Student: The target is a DUF4287 domain-containing protein.

Target sequence: MPIRPCSGTVAGRSTRATRPEAPMSPVFSEETHRNLLARIPQCTGREISDWLRAVDDGPSLTRFEEKVSWLRGEHDLSHGYAKAIIHEHDLRRAARKLL

Starting binder: SPETEEEKKERLFKLASEEIDEVLKRKPEFAGQKEEIKRGVKEAKSPIPLLVNLFQYMDGFGIDDENEVEALLDKILRKFRAQ

Co-folded model of the target and the binder:
């Protein structure tokens, strides 16, 4: 049996049901984000730069959650890895705006 | 003397906090989220993550769509550069 311990999840599952508007998707700590990005090439088979290019070449979506859902649907990614890729894309866009 | 990254972050946070207040005046159904949004934005360690945190909190609570958030960020950055 192959062992694939490559999960993108970073938090335990809540036992309490949550309404969509009450708890936000937490912004990953900067350390957690870096750790997820370091794992993504091995766990997905694509370098971060290739993932960011795929986002750039994809549809112009308006919401973070839509971008995450699109990326997951196209590439069968875990939620955590897709969030990390979209977050990194957003960080690089913000960096360009500050220059 | 040159502004440190921490000084930039604090100056940017003040501008972001003012704009969050303005958005929530227009969208009072989200006013209860104000302190959580500000806390989450303030937790960023530097200016770039601060802007991304703002986007993700406004989007995550369903307050602004991408066009509204882009306009919000552009307004904040215009004021930031003018100071």
């Amino acid at each position: 049996m192959p062992i694939r311990p490559c999960s993108g999840t970073v938090a335990g599952r809540s036992t309490r049901a949550t309404r969509p508007e009450a708890p936000m998707s937490p912004v990953f700590s900067e350390e957690t984000h870096r750790n997820l990005l370091a794992r993504i090439p091995q766990c997905t088979g694509r370098e971060i730069s290739d993932w960011l290019r795929a986002v750039d070449d994809g549809p112009s979506l308006t919401r973070f959650e839509e971008k995450v859902s699109w990326l997951r649907g196209e590439h069968d990614l875990s939620h955590g890895y897709a969030k990390a890729i979209i977050h990194e894309h957003d960080l690089r866009r913000a960096a360009r705006k500050l220059l | 003397s040159p502004e440190t990254e921490e000084e930039k972050k604090e100056r940017l946070f003040k501008l972001a906090s003012e704009e969050i207040d303005e958005v929530l005046k227009r969208k009072p159904e989200f006013a209860g989220q104000k302190e959580e949004i500000k806390r989450g934005v303030k937790e960023a360690k530097s200016p770039i993550p601060l802007l991304v945190n703002l986007f993700q909190y406004m989007d995550g609570f369903g307050i602004d769509d991408e066009n509204e958030v882009e306009a919000l960020l552009d307004k904040i950055l215009r004021k930031f550069r003018a100071q």

All structures and outcomes here are predictions, so experiments might show something different. How does the first trial, F55V/D59W on the binder, fare?

Tutor: It ranks about level with the start, which stays the best design so far despite having no reliable pose. In the binder's helix 3, W59 rests against target T62 and forms a backbone hydrogen bond to target R63, while V55 finds no lasting partner. These contacts bring no clear advantage.

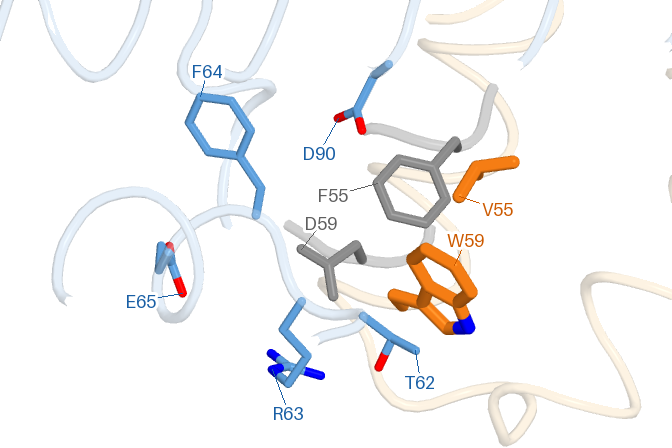
F55V/D59W near target T62, R63 and D90, with old side chains gray, new ones orange and target residues blue. Only one of the repeated predictions is pictured each time, with dashes for its possible hydrogen bonds; the text counts only contacts that most of the models share.

Student: What about F55T/L73I?

Tutor: Predicted affinity rises sharply, and both mutations carry forward. The binder now adopts a defined pose, yet T55 makes no stable contact and I73, in helix 4, only grazes target K97. The contacts don't explain the gain, and neither mutation can be credited alone.

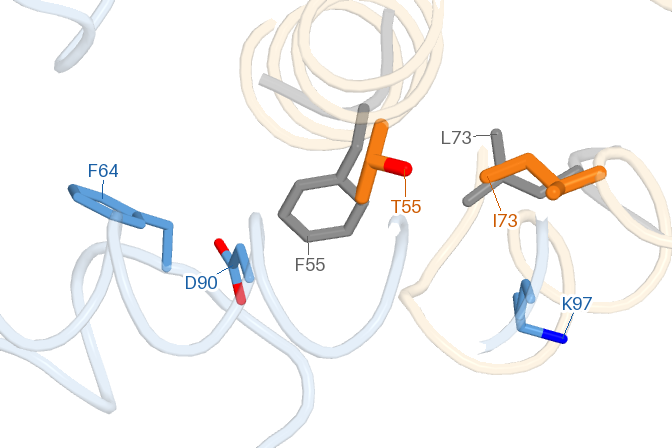
F55T/L73I with target F64, D90 and K97.

Student: What does I48G/D59E do on top of that?

Tutor: It ranks higher and becomes the best design so far. In helix 3, I48 lay against target L91 and A95, whereas glycine just brushes A94 and L98. E59 loses aspartate's salt bridge to target R63 but keeps a hydrogen bond to the target's F64 backbone. Binder D64 takes over the bridge, and binder P47 meets target L98, which may compensate.

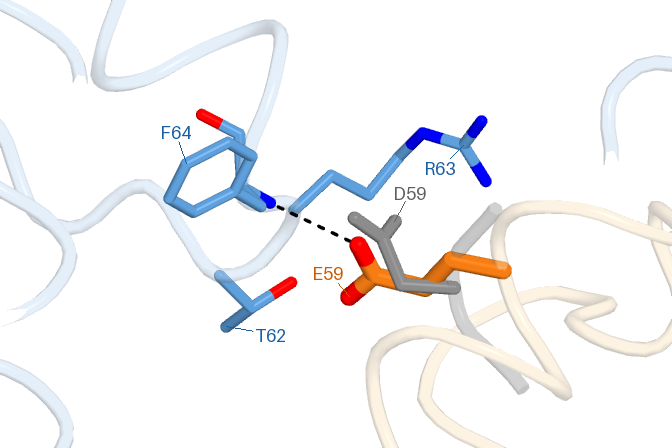
D59E beside target T62, R63 and F64.

Student: And Q56M/F61I/F80S?

Tutor: Predicted affinity hardly changes, so these are not kept. M56 trades glutamine's contact with target V27 and hydrogen bond to H87 for packing against F64. I61 settles on target P23, where F61 only skimmed A22, while S80 in helix 4 gives up target L98. Gains and losses may cancel.

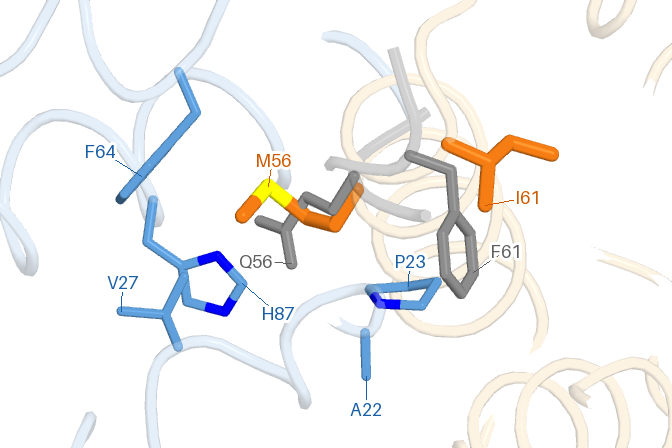
Q56M/F61I among target A22, P23, V27, F64 and H87.

Student: How does Q56L/Y57T/R81D compare?

Tutor: It ranks far lower, in a different pose. L56 lies against target F28, H87 and L91 but cannot make glutamine's hydrogen bond. T57 loses tyrosine's contact with target P23, and D81 cannot donate arginine's hydrogen bond to the target's K97 backbone. The new nonpolar contacts apparently don't cover those losses.

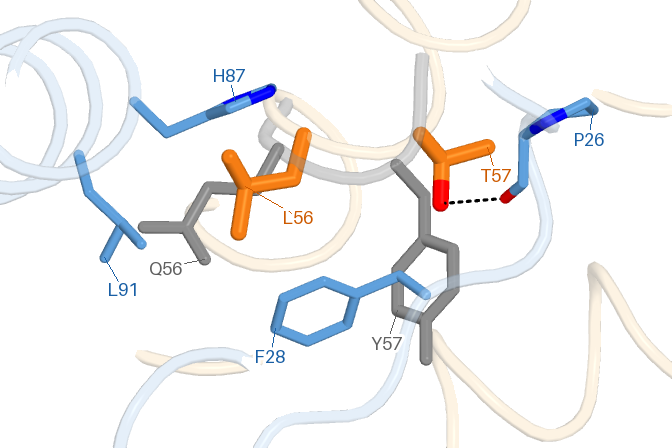
Q56L/Y57T near target P26, F28, H87 and L91, with the old binder overlaid on the new pose.

Student: What happens with V52W/G60M/F61M?

Tutor: This trial heavily underperforms in silico. W52 keeps valine's target partners, D90 and L91, adding H87 and a hydrogen bond to D90. M60 reaches target M24, while M61 has no steady partner. But the pose shifts, and binder E59 lets go of target R63 and F64. Perhaps the added bulk displaces helix 3.

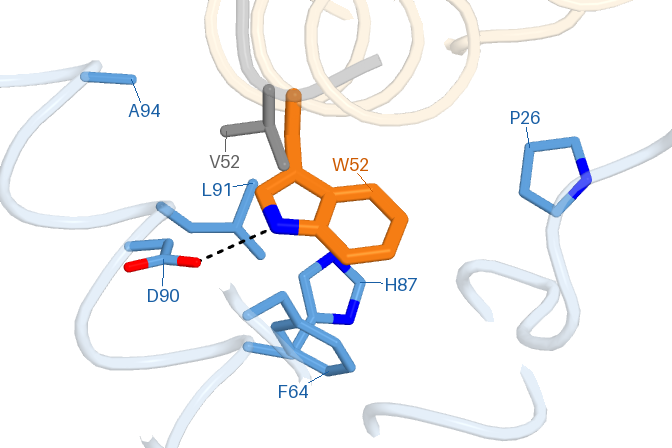
V52W with target H87, D90 and L91.

Student: And L51V/V52N?

Tutor: Predicted affinity falls steeply, and no reliable pose remains. L51 had covered target L98, and V52 target D90 and L91. Shortening one side chain and making the other polar probably spoils a nonpolar patch facing the target's helix.

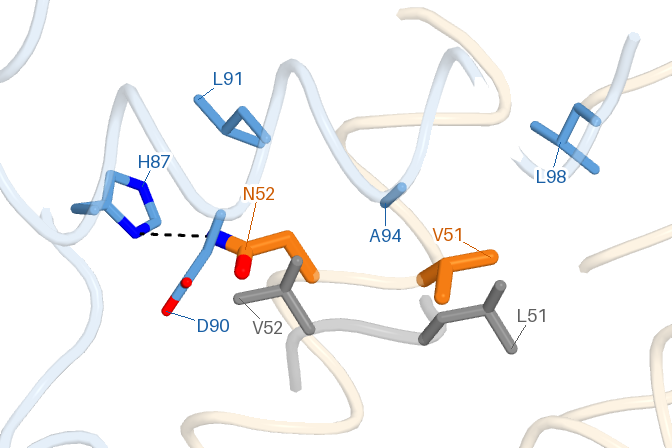
L51V/V52N alongside target D90, L91, A94 and L98.

Student: Where does Q56L/D64M land?

Tutor: It ranks lower than the best design so far. L56 touches target P26 and F64 but forfeits the hydrogen bond to H87. M64, in a binder loop, has no charge to pair with target R63, and binder E59 loses its bond to the target backbone. The lost polar links may outweigh the added packing.

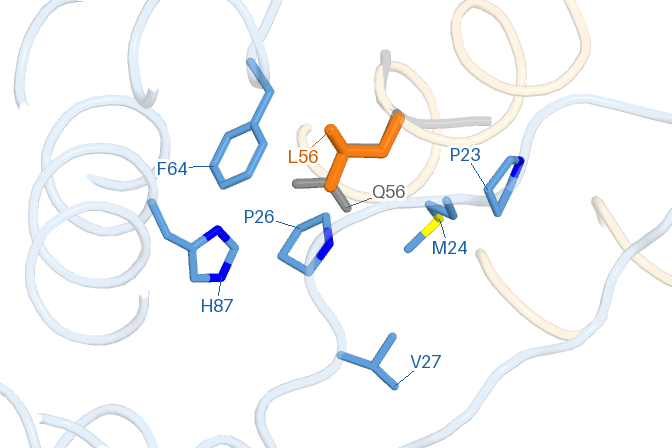
Q56L amid target P26, V27, F64 and H87.

Student: What about Y57F/E59R/R81A?

Tutor: These mutations are predicted to weaken binding greatly. F57 retains target P23, but A81 drops the bond to the target's K97 backbone. R59 bonds to the backbone of target T62 instead of F64, and binder D64 loses its bridge to target R63. A positive charge plausibly suits that arginine's surroundings poorly, though it isn't tested alone.

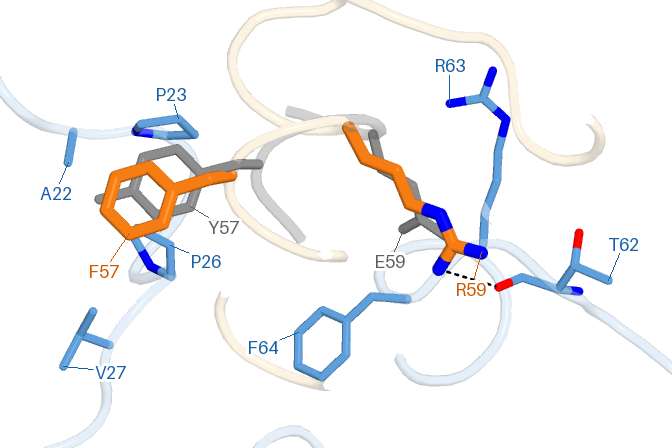
Y57F/E59R near target P23, T62, R63 and F64.

Student: How does Q33Y/D64M do?

Tutor: It underperforms in silico. Binder position 33, in helix 2, has no stable contact with either side chain. M64 again removes the salt bridge to target R63, and binder E59 disengages from target R63 and F64, suggesting a looser hold on this stretch.

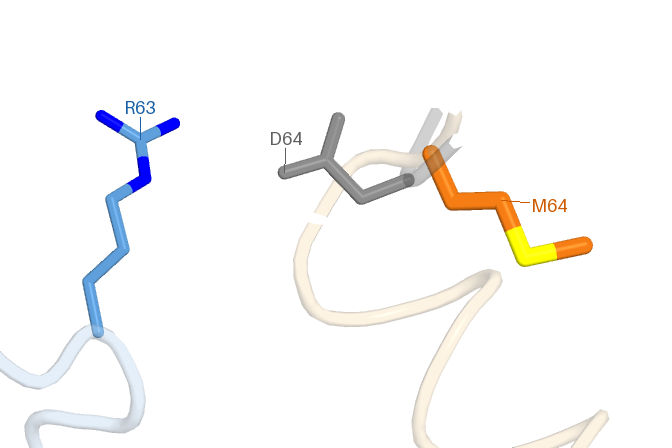
D64M beside target R63.

Student: And G48V/V52L?

Tutor: The pair ranks much lower. V48 presses against target L91, A94 and A95, where glycine made only light contact, and L52 keeps target D90 and L91. The contacts alone don't explain the drop, though larger side chains might crowd the two helices.

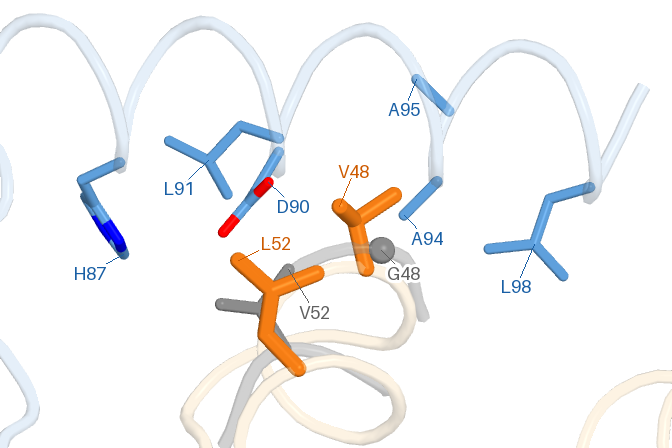
G48V/V52L facing target D90, L91, A94 and A95.

Student: What comes of P47M/Q56N/D64M?

Tutor: Predicted affinity falls. M47 meets target L98 as proline did. The shorter N56 loses target V27 and H87 and merely brushes F64. Binder positions 59 and 64 again lose their links to target R63 and F64, so either region could be responsible.

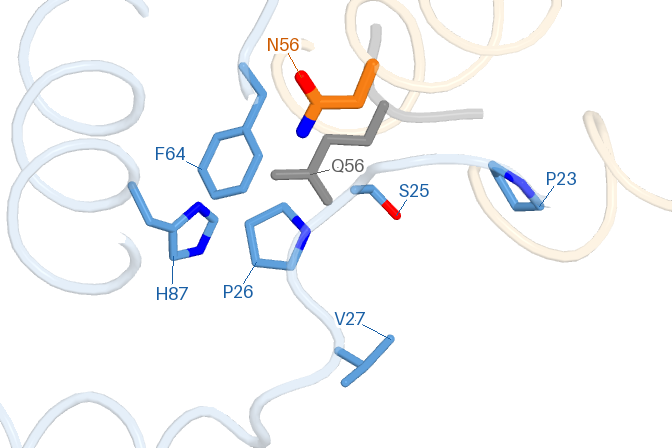
Q56N with target V27, F64 and H87.

Student: What about T55K/E59D/D64M?

Tutor: It outperforms the best design so far in silico, and all three mutations carry forward. Where T55 had no partner, K55 forms a salt bridge with target D90, albeit near the target's positive K67 and R93. D59 bridges to target R63 and hydrogen-bonds with both R63 and F64, while binder D65 and E66 gain target T62. M64 gives up its own bridge, which may be tolerable because D59 now supplies one.

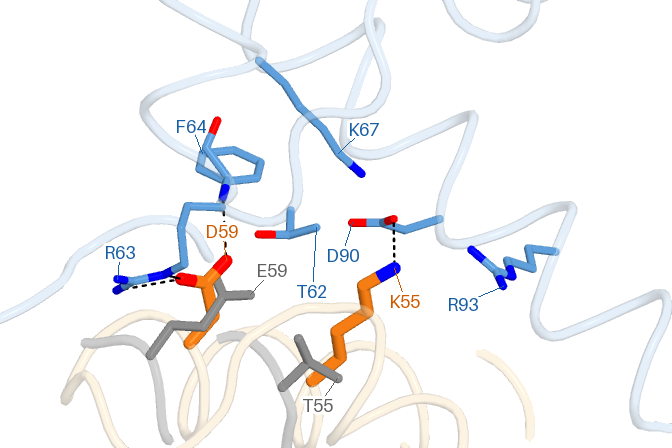
T55K/E59D among target R63, F64, K67, D90 and R93.

Student: What does Q33E/F61Y do from there?

Tutor: The ranking is essentially unchanged, and neither is kept. E33, like glutamine, has no lasting target contact. Y61 preserves the ring's packing against target P23 and adds A22, apparently to little effect.

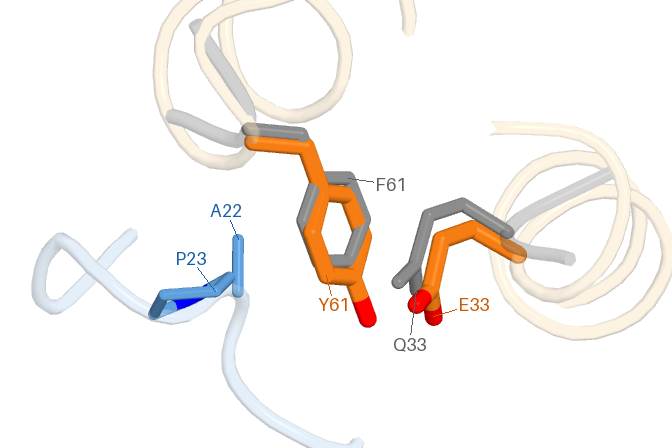
Q33E/F61Y with target A22 and P23.

Student: And V52M/K55Y/E70Y?

Tutor: Predicted affinity drops sharply, leaving no dependable pose. The tyrosines remove the charges that paired K55 with target D90 and E70, in helix 4, with target R93 and K97. Methionine lengthens the side chain that sat on target D90 and L91. Any of these could contribute.

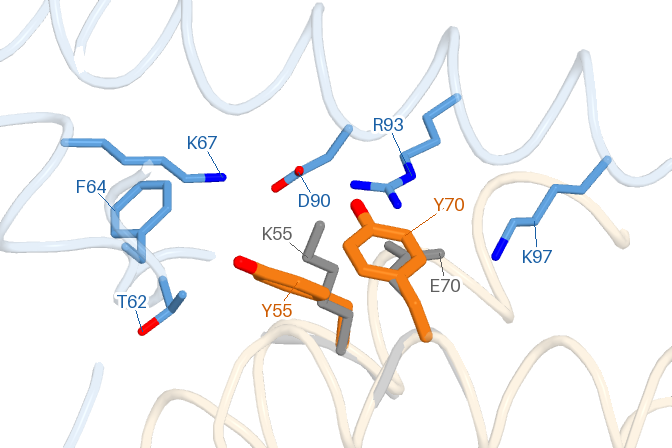
K55Y/E70Y near target D90, R93 and K97, with the variant overlaid on the earlier design's pose.

Student: How does D59W/D65L fare?

Tutor: It is predicted to weaken binding substantially. W59 lies against target E65, abandoning aspartate's polar links to R63 and F64, and binder L65 leaves target T62. Binder E66 gains other contacts but loses its backbone bond to target T62 and salt bridge to K67. Nonpolar bulk seems a poor substitute for this network.

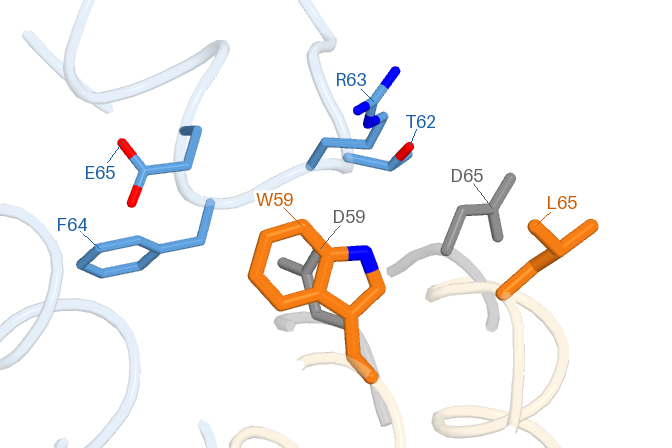
D59W/D65L beside target T62, R63, F64 and E65.

Student: Which design ranks highest overall?

Tutor: The one from the T55K/E59D/D64M trial, which ranks far above the start. Its net mutations are I48G/F55K/D64M/L73I, with position 59 back at aspartate.

Its sequence: SPETEEEKKERLFKLASEEIDEVLKRKPEFAGQKEEIKRGVKEAKSPGPLLVNLKQYMDGFGIMDENEVEALIDKILRKFRAQ

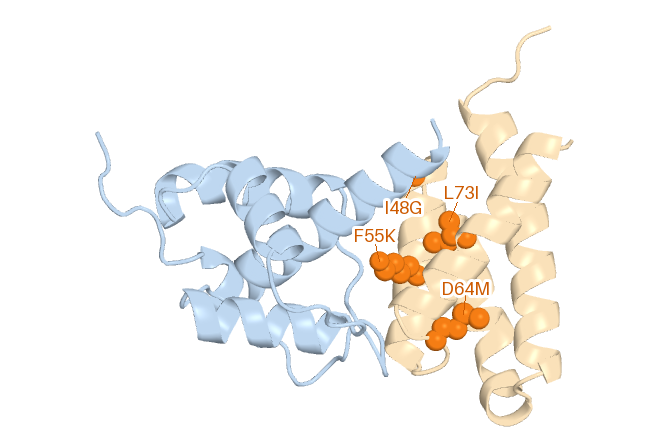
The whole final complex, with the target pale blue, the binder pale orange and side chains that differ from the start as orange spheres.

Student: So what does this target want from a binder?

Tutor: The predictions favor a compact nonpolar face on helix 3, with binder P47, P49, L51 and V52 against the target's L91, A94 and L98, and glycine at 48. Further along, they favor K55 and Q56 as polar partners for target D90, aspartate at 59 for target R63 and F64, and a nonpolar or aromatic residue at 61 against target P23.

Beyond that helix, binder D65 and E66 rest on target T62. The acidic E66, E70 and D74 of helix 4 complement the target's K67, R93 and K97, while binder L77 lies against K97 and R81 bonds to its backbone.

Because mutations come in groups, the cautions are inferences. The predictions disfavor enlarging binder V52 or making it polar, placing arginine or tryptophan at 59, stripping the charges from 55 and 70, replacing R81, and removing D64's salt bridge unless another acid pairs with target R63.